The target is a STAS/SEC14 domain-containing protein from Hymenobacter.

Target sequence: MLTSTVATVFTNAVGTIEAHPQGYAIVRYHPGMVEIPALQELLMHLGQLLLQRGWRKVLVDSRELTVFRQEVKDWTRANWIAPVIPRPHELVLATLLPNNVFGRLAMAELQLSAASGNLNLNFDDEAAAHAYLGS

Starting nanobody, numbered sequentially along the chain: DVQLVESGGGLVQAGGSLGLSCAASGTIFRIVYMGWYRQAPGKQREMVATSFATGFTFYADSAKGRFTISRDNAKNTVYLQMNSLKPEDTAVYYCNYVERDGRGRALYYWGQGTQVTVSS

Here is the predicted structure of the unmutated complex.
């Protein structure tokens, strides 16, 4: 069967949550300043989608991320990575790394914080990330 | 430890209202959020509403405009006011409570559940 449609579940200034028909979520981050209240809302919707569907797989499209302020990184570590926001404890993440070098450094810092409970693989090619999560 | 006790479930006609409460007892370190989940037969448990200690409140789309979460911090009690109830709201409702221990780790507590049945 050829066609399947990715469905938008939620969008705000920070990003877009999509549901992929092969049973994984997609988070597409937008360019611009990341404000914590909007990031929290985005991640609440992501966590809800994963819990509601019984999914554990996420494509993290961070190619458009620019600079994470330290306050945002610290918040993400304390609230998403060591999870307070409701989500599955064990995630399988396929990450499209930021195009911006400072974004890549920030992502690497957060990935190091996300020890033990999650499997995270980085990809340069979106088709490869989809193939990995679809398998 | 912490024990959660839900109350307020029952049978109500469609269009009616019902109020749930959940009290936390025991030694409590630091509450991060309290919330409500529900599970209908044959379905996955889903989040209905959460109230963070910071004041941030989240509602599932199915609850927005009809349900209101509130809390009494002095009593460590969370409430869910459910209005305009539909048969689709029939489920076991669970309260959920998250605290952060002295090392900063999240600790999760669940109640035993209370049945809500909405008849048409």
């Amino acid at each position: 069967m050829l066609t399947s449609t990715v469905a938008t579940v939620f969008t705000n200034a920070v990003g877009t949550i999509e549901a992929h028909p092969q049973g994984y979520a997609i988070v597409r981050y937008h360019p611009g300043m990341v404000e914590i209240p909007a990031l929290q809302e985005l991640l609440m919707h992501l966590g809800q989608l994963l819990l509601q569907r019984g999914w554990r797989k996420v494509l993290v499209d961070s190619r458009e991320l620019t600079v994470f302020r330290q306050e945002v990184k610290d918040w993400t570590r304390a609230n998403w990575i060591a999870p307070v926001i409701p989500r599955p404890h064990e995630l399988v993440l396929a990450t499209l790394l930021p195009n911006n070098v400072f974004g890549r450094l920030a992502m690497a810092e957060l990935q190091l914080s996300a020890a033990s409970g999650n499997l995270n693989l980085n990809f340069d090619d979106e088709a490869a990330a989809h193939a990995y999560l679809g398998s | 430890d912490v024990q959660l006790v839900e109350s307020g479930g029952g049978l109500v006609q469609a269009g009616g209202s019902l109020g749930l409460s959940c009290a936390a007892s025991g030694t409590i370190f630091r509450i991060v959020y309290m919330g409500w989940y529900r599970q209908a037969p044959g379905k996955q448990r889903e989040m209905v509403a959460t109230s963070f200690a910071t004041g941030f409140t989240f509602y599932a789309d199915s609850a927005k405009g009809r349900f209101t979460i509130s809390r009494d911090n002095a009593k460590n009690t969370v409430y869910l006011q459910m209005n305009s109830l539909k048969p689709e709201d029939t489920a076991v409702y669970y309260c959920n409570y998250v605290e952060r221990d002295g090392r900063g780790r999240a600790l999760y507590y669940w109640g035993q559940g209370t049945q809500v049945t909405v008849s048409s």

All structures and binding effects described here are computed predictions rather than measurements.

## Round 1: Two changes in CDR3

Q: The nanobody's Arg100 hydrogen-bonds to the backbone of target Ala78, while its Ala106 grazes target Pro83 and Val84. What does p.Arg100Lys/p.Ala106Phe do?

A: Predicted affinity falls relative to the starting design, which remains our reference. The variant cannot be placed reliably on the target, so contacts cannot tell us which mutation is responsible.

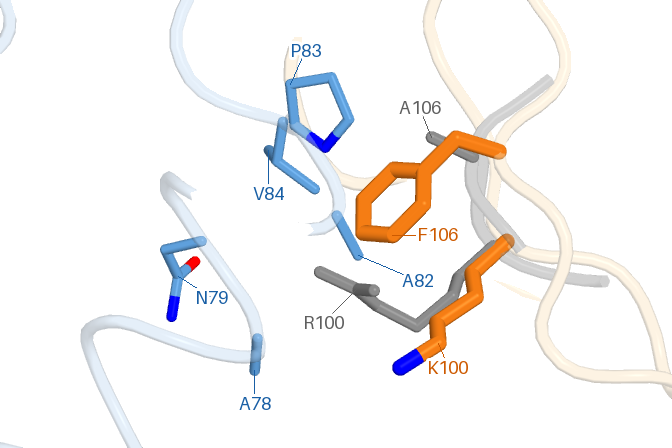
p.Arg100Lys/p.Ala106Phe overlaid on the earlier pose, with old side chains gray, new ones orange, and target Ala78, Asn79 and Ala82 to Val84 blue. The close-ups each come from a single predicted structure, whose polar contacts are dashed; some don't hold up in repeat predictions, and the text doesn't count them.

## Round 2: Bulk beside the target loop

Q: Val32 in CDR1 rests against target Val84, which the binder's Ala106 also brushes. How does enlarging both through p.Val32Met/p.Ala106Phe fare?

A: The pair is predicted to impair binding and is dropped. No dependable pose emerges. Phe106 is a suspect in both rounds, but it has not been tested alone.

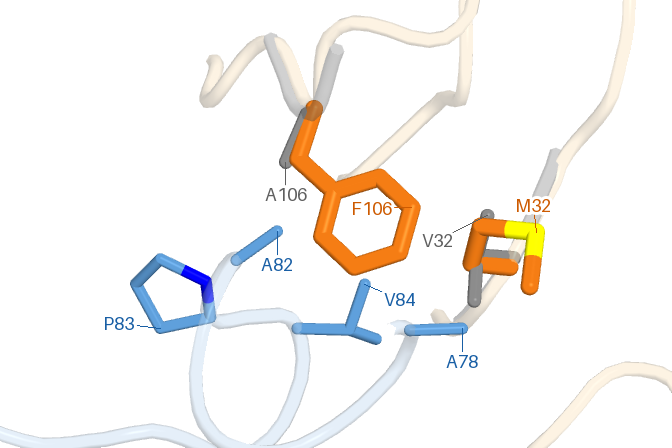
p.Val32Met/p.Ala106Phe overlaid on the earlier pose, near target Ala78 and Ala82 to Val84.

## Round 3: Arginine and serine

Q: Tyr33 in CDR1 lies against target Val84 and Pro86, while Ala53 in CDR2 has no steady partner. What follows from p.Tyr33Arg/p.Ala53Ser?

A: Predicted affinity rises, and this becomes the reference. Arg33 keeps the Pro86 contact and hydrogen-bonds to the Val84 backbone, while the binder's Phe52 gains contact with Val84. Ser53 makes no steady contact, so arginine, whose long side chain can reach a backbone carbonyl, is the likelier contributor.

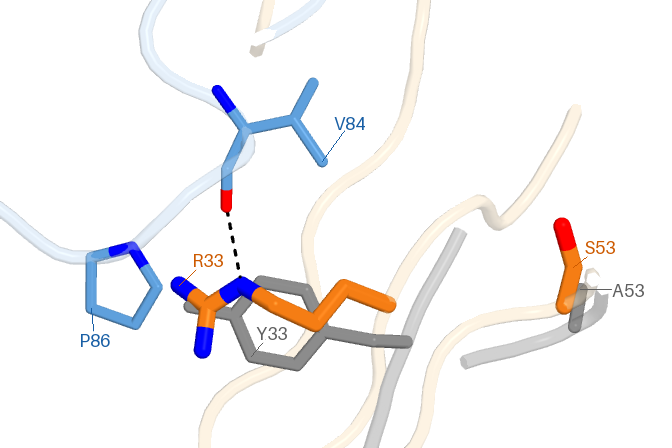
p.Tyr33Arg/p.Ala53Ser with target Val84 and Pro86.

## Round 4: Threonine at 52

Q: Phe52 in CDR2 nestles against target Met44, Val84 and Ile85. What happens with p.Phe52Thr?

A: This is expected to reduce affinity sharply, so the reference stands. The pose is uncertain, but small, polar threonine probably cannot bridge the hydrophobic surface between the target's helix and loop.

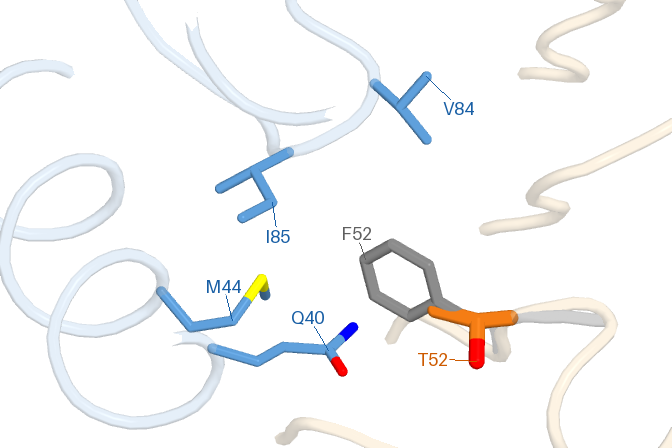
p.Phe52Thr overlaid on the earlier pose, with target Gln40, Met44, Val84 and Ile85.

## Round 5: Lysine at 33

Q: The binder's Arg33 bonds to the target's Val84 backbone and touches Pro86. What does the charge-preserving p.Arg33Lys do?

A: Predicted affinity falls steeply, and arginine stays. No reliable pose shows why, though positive charge alone appears insufficient.

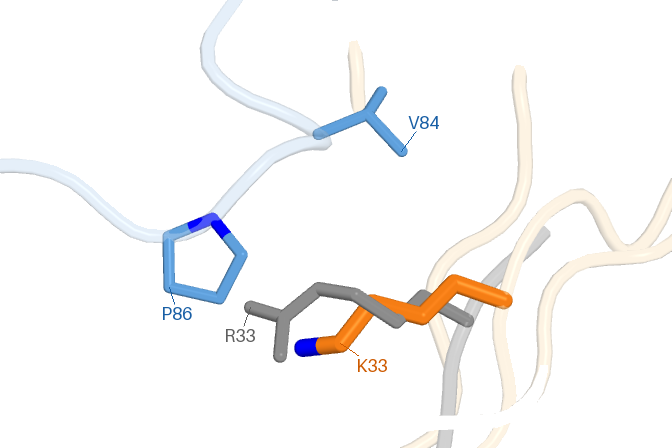
p.Arg33Lys beside target Val84 and Pro86.

## Round 6: A pair of tyrosines

Q: The binder's Val32 contacts target Val84, and Phe58 in CDR2 sits against Met44 and His45 on a target helix. How does p.Val32Tyr/p.Phe58Tyr compare?

A: It is predicted to impair binding severely and is set aside. Without a trustworthy pose, extra bulk at 32 and an awkward hydroxyl at 58 both remain possible causes.

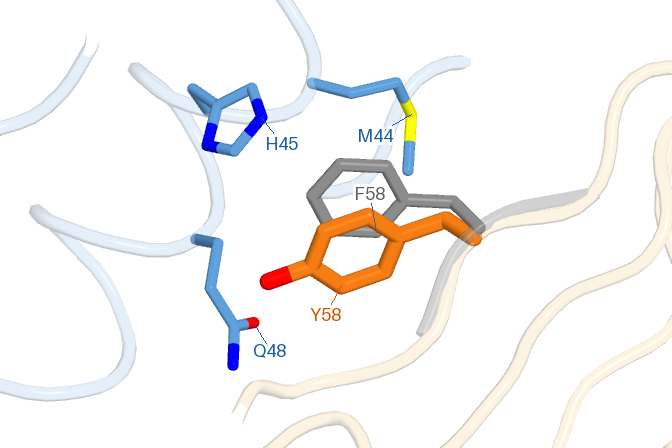
p.Phe58Tyr overlaid on the earlier pose, with target Met44, His45 and Gln48.

## Round 7: Proline in CDR3

Q: In the reference, the binder's Ala106 only skims target Val84. What comes of p.Ala106Pro?

A: Predicted affinity rises substantially, giving a new reference. Pro106 lightly touches target Ala82, Pro83 and Val84. Such faint contacts hardly explain so large a gain; proline may restrict the backbone and hold CDR3 in a suitable shape.

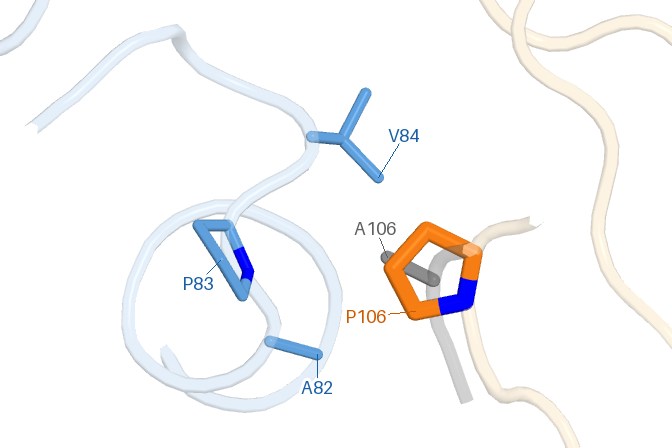
p.Ala106Pro beside target Ala82, Pro83 and Val84.

## Round 8: Glutamine and glycine in CDR2

Q: The binder's Phe52 and Phe58 share target Met44, the first also reaching Val84 and Ile85, the second His45. What does p.Phe52Gln/p.Phe58Gly bring?

A: The pair is expected to reduce affinity and is not kept. The nanobody adopts a different pose, with Gln52 touching target Leu121 and hydrogen-bonding to the backbones of Asn120 and Asn122. Gly58 has no steady partner. Losing both rings probably removes the anchor for the original site.

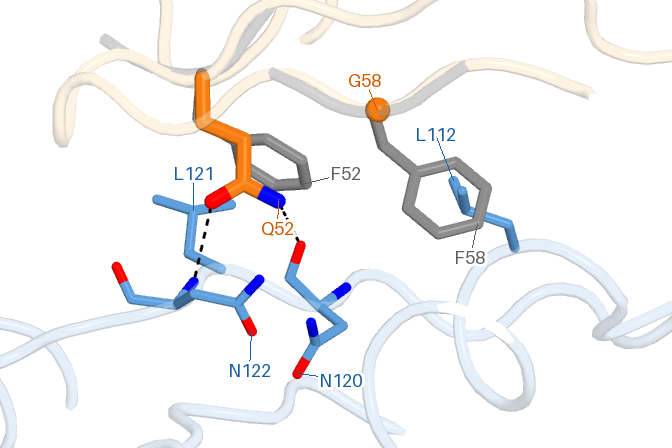
p.Phe52Gln/p.Phe58Gly with the old binder overlaid on the new pose, near target Leu112, Asn120, Leu121 and Asn122.

## Round 9: Proline in CDR2

Q: What if p.Phe58Pro replaces the binder's ring against target Met44 and His45?

A: Predicted affinity falls a long way, so Phe58 stays. The pose is unresolved, but proline lacks the broad aromatic face and may distort the local backbone.

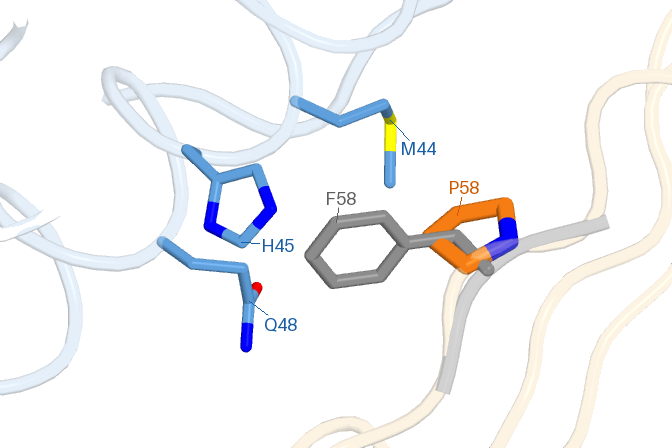
p.Phe58Pro overlaid on the earlier pose, near target Met44, His45 and Gln48.

## Round 10: Moving a CDR3 charge

Q: The binder's Arg100 leans on target Ala78 and hydrogen-bonds to its backbone and to Asn79. Tyr108, also in CDR3, bonds to the target's Pro83 backbone. How does p.Arg100Ser/p.Tyr108Arg fare?

A: It is predicted to impair binding greatly, leaving the reference unchanged. Arg108 preserves the Pro83 bond and the binder's Pro106 settles against target Val84, but Ser100 merely grazes Val84. Losing Arg100's hydrogen bonds is the likely cost, although that mutation is not isolated.

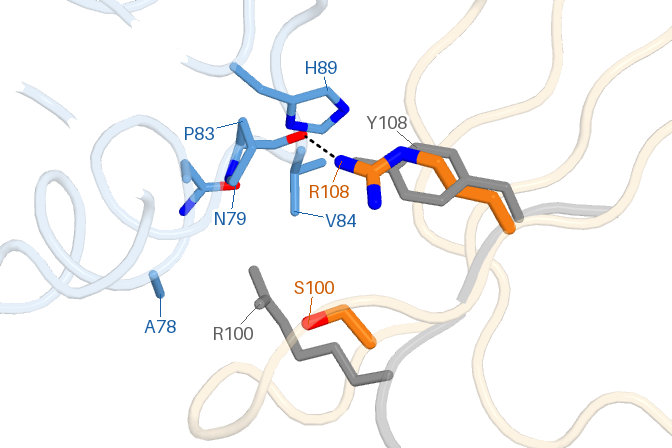
p.Arg100Ser/p.Tyr108Arg with target Ala78, Asn79, Pro83, Val84 and His89.

## Round 11: Methionine and leucine in CDR2

Q: The binder's Phe52 and Phe58 both press on target Met44. What happens when p.Phe52Met/p.Phe58Leu swaps in other hydrophobic side chains?

A: Predicted affinity falls sharply, and both rings are retained. Met52 touches target Met44 and Val84 but misses Ile85. Leu58 keeps Met44 and trades His45 for Gln48 and Pro86. Even new contacts from the binder's Thr50, Thr54 and Tyr59 do not compensate, suggesting that ring shape matters beyond hydrophobicity.

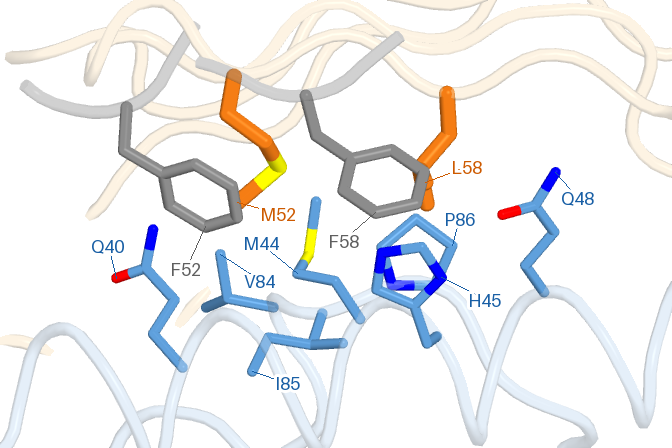
p.Phe52Met/p.Phe58Leu with target Met44, His45, Gln48 and Val84 to Pro86.

## Round 12: Serine at 58

Q: The binder's Phe58 covers part of target Met44 and His45. What is the effect of p.Phe58Ser?

A: The mutation is expected to reduce affinity greatly and is discarded. No convincing pose is found; serine is probably too small and polar to cover this patch.

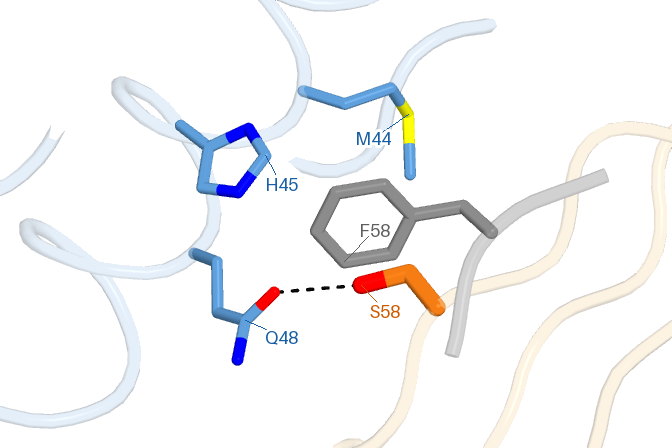
p.Phe58Ser near target Met44, His45 and Gln48.

## Round 13: Tyrosine at 33

Q: The binder's Arg33 engages the target's Val84 backbone and Pro86. What does the reversion p.Arg33Tyr do with Ser53 still present?

A: Predicted affinity falls steeply, so Arg33 remains. Tyr33 touches Val84 without the hydrogen bond or the Pro86 contact, and the binder's Phe52 loses target Val84 and Ile85. This supports arginine as the source of round 3's gain, perhaps partly by positioning the target loop against Phe52.

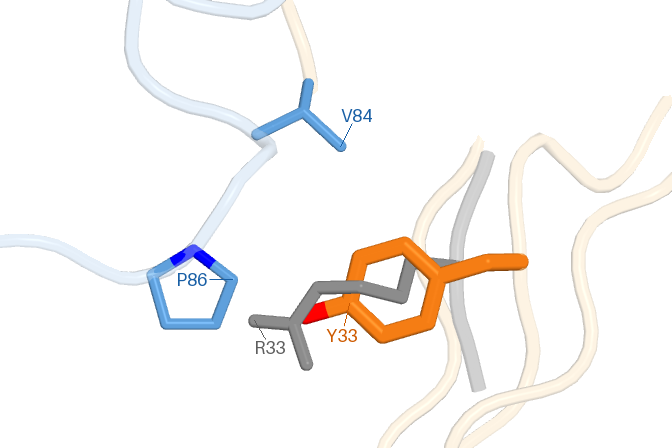
p.Arg33Tyr with target Val84 and Pro86.

## Round 14: Replacing two arginines

Q: The binder's Arg33 hydrogen-bonds to target Val84, and its Arg100 to target Ala78 and Asn79. What about p.Arg33Tyr/p.Arg100Leu?

A: Together they are predicted to impair binding severely, and neither is kept. There is no reliable pose. Leucine's side chain cannot hydrogen-bond, but Tyr33 alone is already costly, so Leu100's share is unknown.

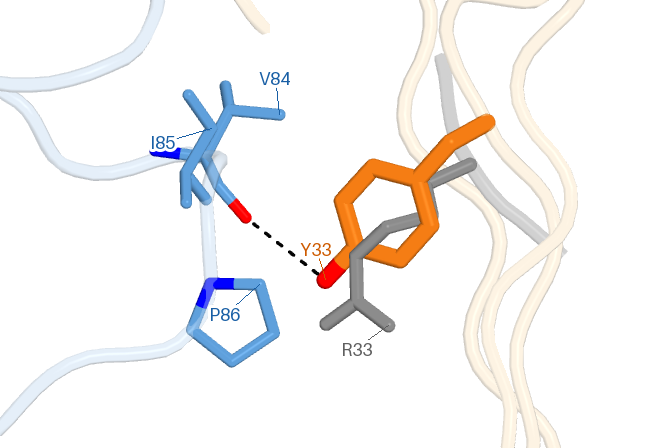
p.Arg33Tyr near target Val84, Ile85 and Pro86.

## Round 15: Two CDR2 threonines

Q: The binder's Thr54 just reaches target Gln40, while its Thr57 has no steady target contact. How does p.Thr54Asn/p.Thr57Ile compare?

A: The pair is expected to enhance affinity and joins the reference. Asn54 hydrogen-bonds to Gln40, while Ile57 still lacks a steady partner. Amides can both donate and accept hydrogen bonds, making Asn54 a plausible cause, though Ile57 could help indirectly.

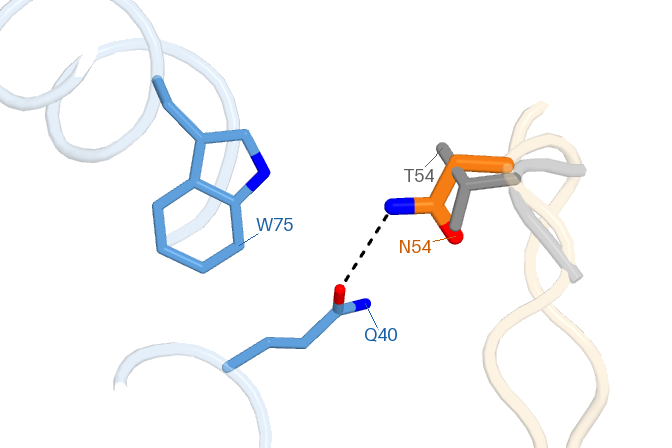
p.Thr54Asn with target Gln40 and Trp75.

## Round 16: Aspartate and leucine

Q: Phe56 in CDR2 lies across target Gln40, Glu41 and Met44, while Val98 in CDR3 makes no steady contact. What does p.Phe56Asp/p.Val98Leu do?

A: Predicted affinity falls heavily, and the reference holds. The pose is uncertain. Aspartate removes a hydrophobic ring and may repel target Glu41, but Leu98 could also contribute.

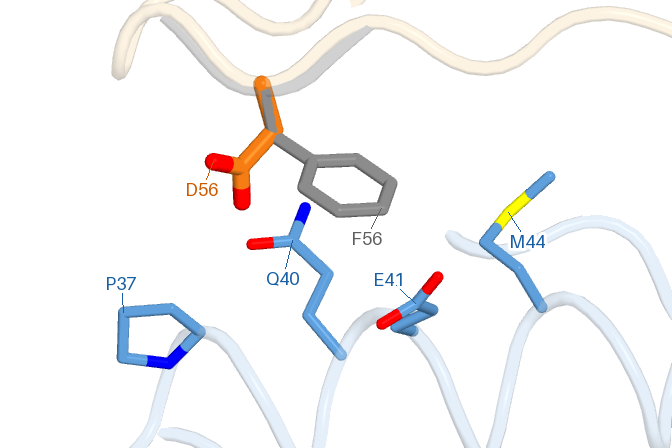
p.Phe56Asp overlaid on the earlier pose, with target Pro37, Gln40, Glu41 and Met44.

## Round 17: Smaller side chains at 32 and 108

Q: The binder's Val32 touches target Val84, and its Tyr108 bonds to the target's Pro83 backbone. What results from p.Val32Ala/p.Tyr108Asn?

A: This is predicted to improve binding and becomes the reference. Ala32 still meets Val84, Asn108 has no steady contact, and the binder's Pro106 now sits against Pro83. Smaller side chains may let the target loop settle closer despite the lost hydrogen bond, but neither mutation can be credited alone.

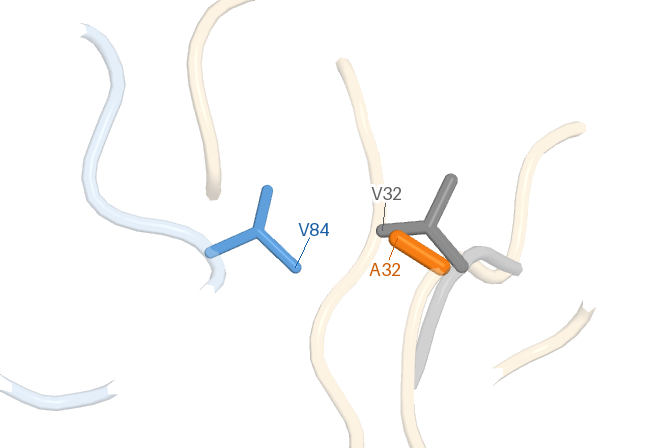
p.Val32Ala beside target Val84.

## Round 18: Lysine in a new setting

Q: The binder's Arg33 still bonds to the target's Val84 backbone and touches Pro86. How does p.Arg33Lys fare in this background?

A: Predicted affinity falls, so arginine stays. Lys33 keeps the backbone bond but rests on Val84 instead of Pro86. The binder's Val98 gains contact with Val84, while its framework Met47 loses target Met44 and Pro86. Arginine's flat guanidinium group may better support the surrounding packing.

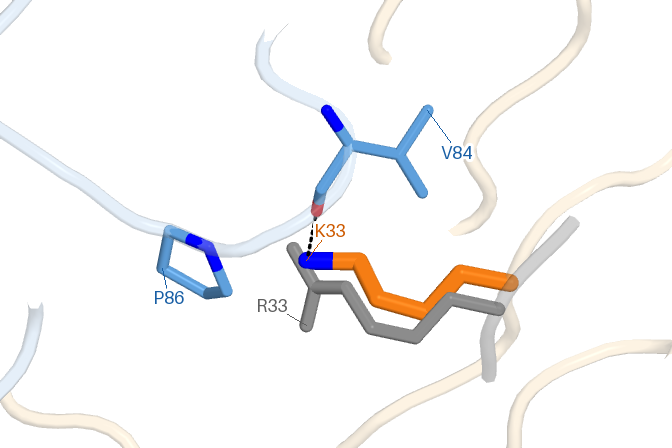
p.Arg33Lys with target Val84 and Pro86.

## What this target wants

The best design is that of round 17, with a confidently modelled interface and predicted binding far better than the start's. It carries p.Val32Ala/p.Tyr33Arg/p.Ala53Ser/p.Thr54Asn/p.Thr57Ile/p.Ala106Pro/p.Tyr108Asn.

Final sequence: DVQLVESGGGLVQAGGSLGLSCAASGTIFRIARMGWYRQAPGKQREMVATSFSNGFIFYADSAKGRFTISRDNAKNTVYLQMNSLKPEDTAVYYCNYVERDGRGRPLNYWGQGTQVTVSS

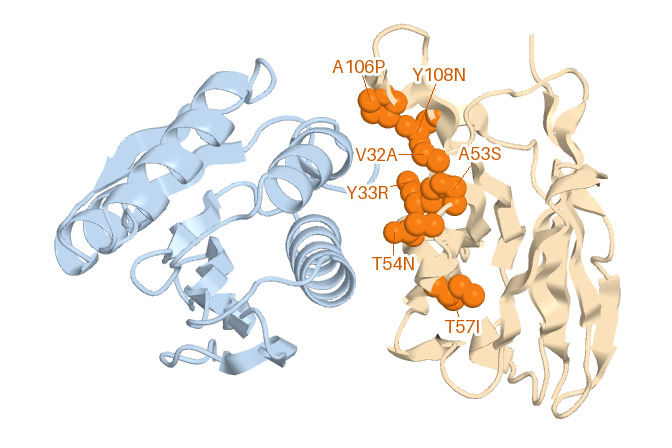
The final complex, with the target pale blue, the binder pale orange and side chains that differ from the start as orange spheres.

The predictions favor phenylalanines at binder positions 52, 56 and 58, gathered around target Met44 and supported by framework Met47. They also favor hydrogen bonds around that hydrophobic core: from Arg33 to the target's Val84 backbone, from Arg100 to target Ala78 and Asn79, and probably from Asn54 to target Gln40. Against the target's Ala82 to Val84 stretch, they prefer proline at 106 and, less certainly, a small residue at 32. The Tyr108 hydrogen bond appears dispensable.

They argue against replacing the CDR2 rings, even with other hydrophobic residues, and against lysine or tyrosine at 33. Bulk at 32 or 106 and replacements at 56 or 100 also look unfavorable, although that evidence comes only from paired mutations.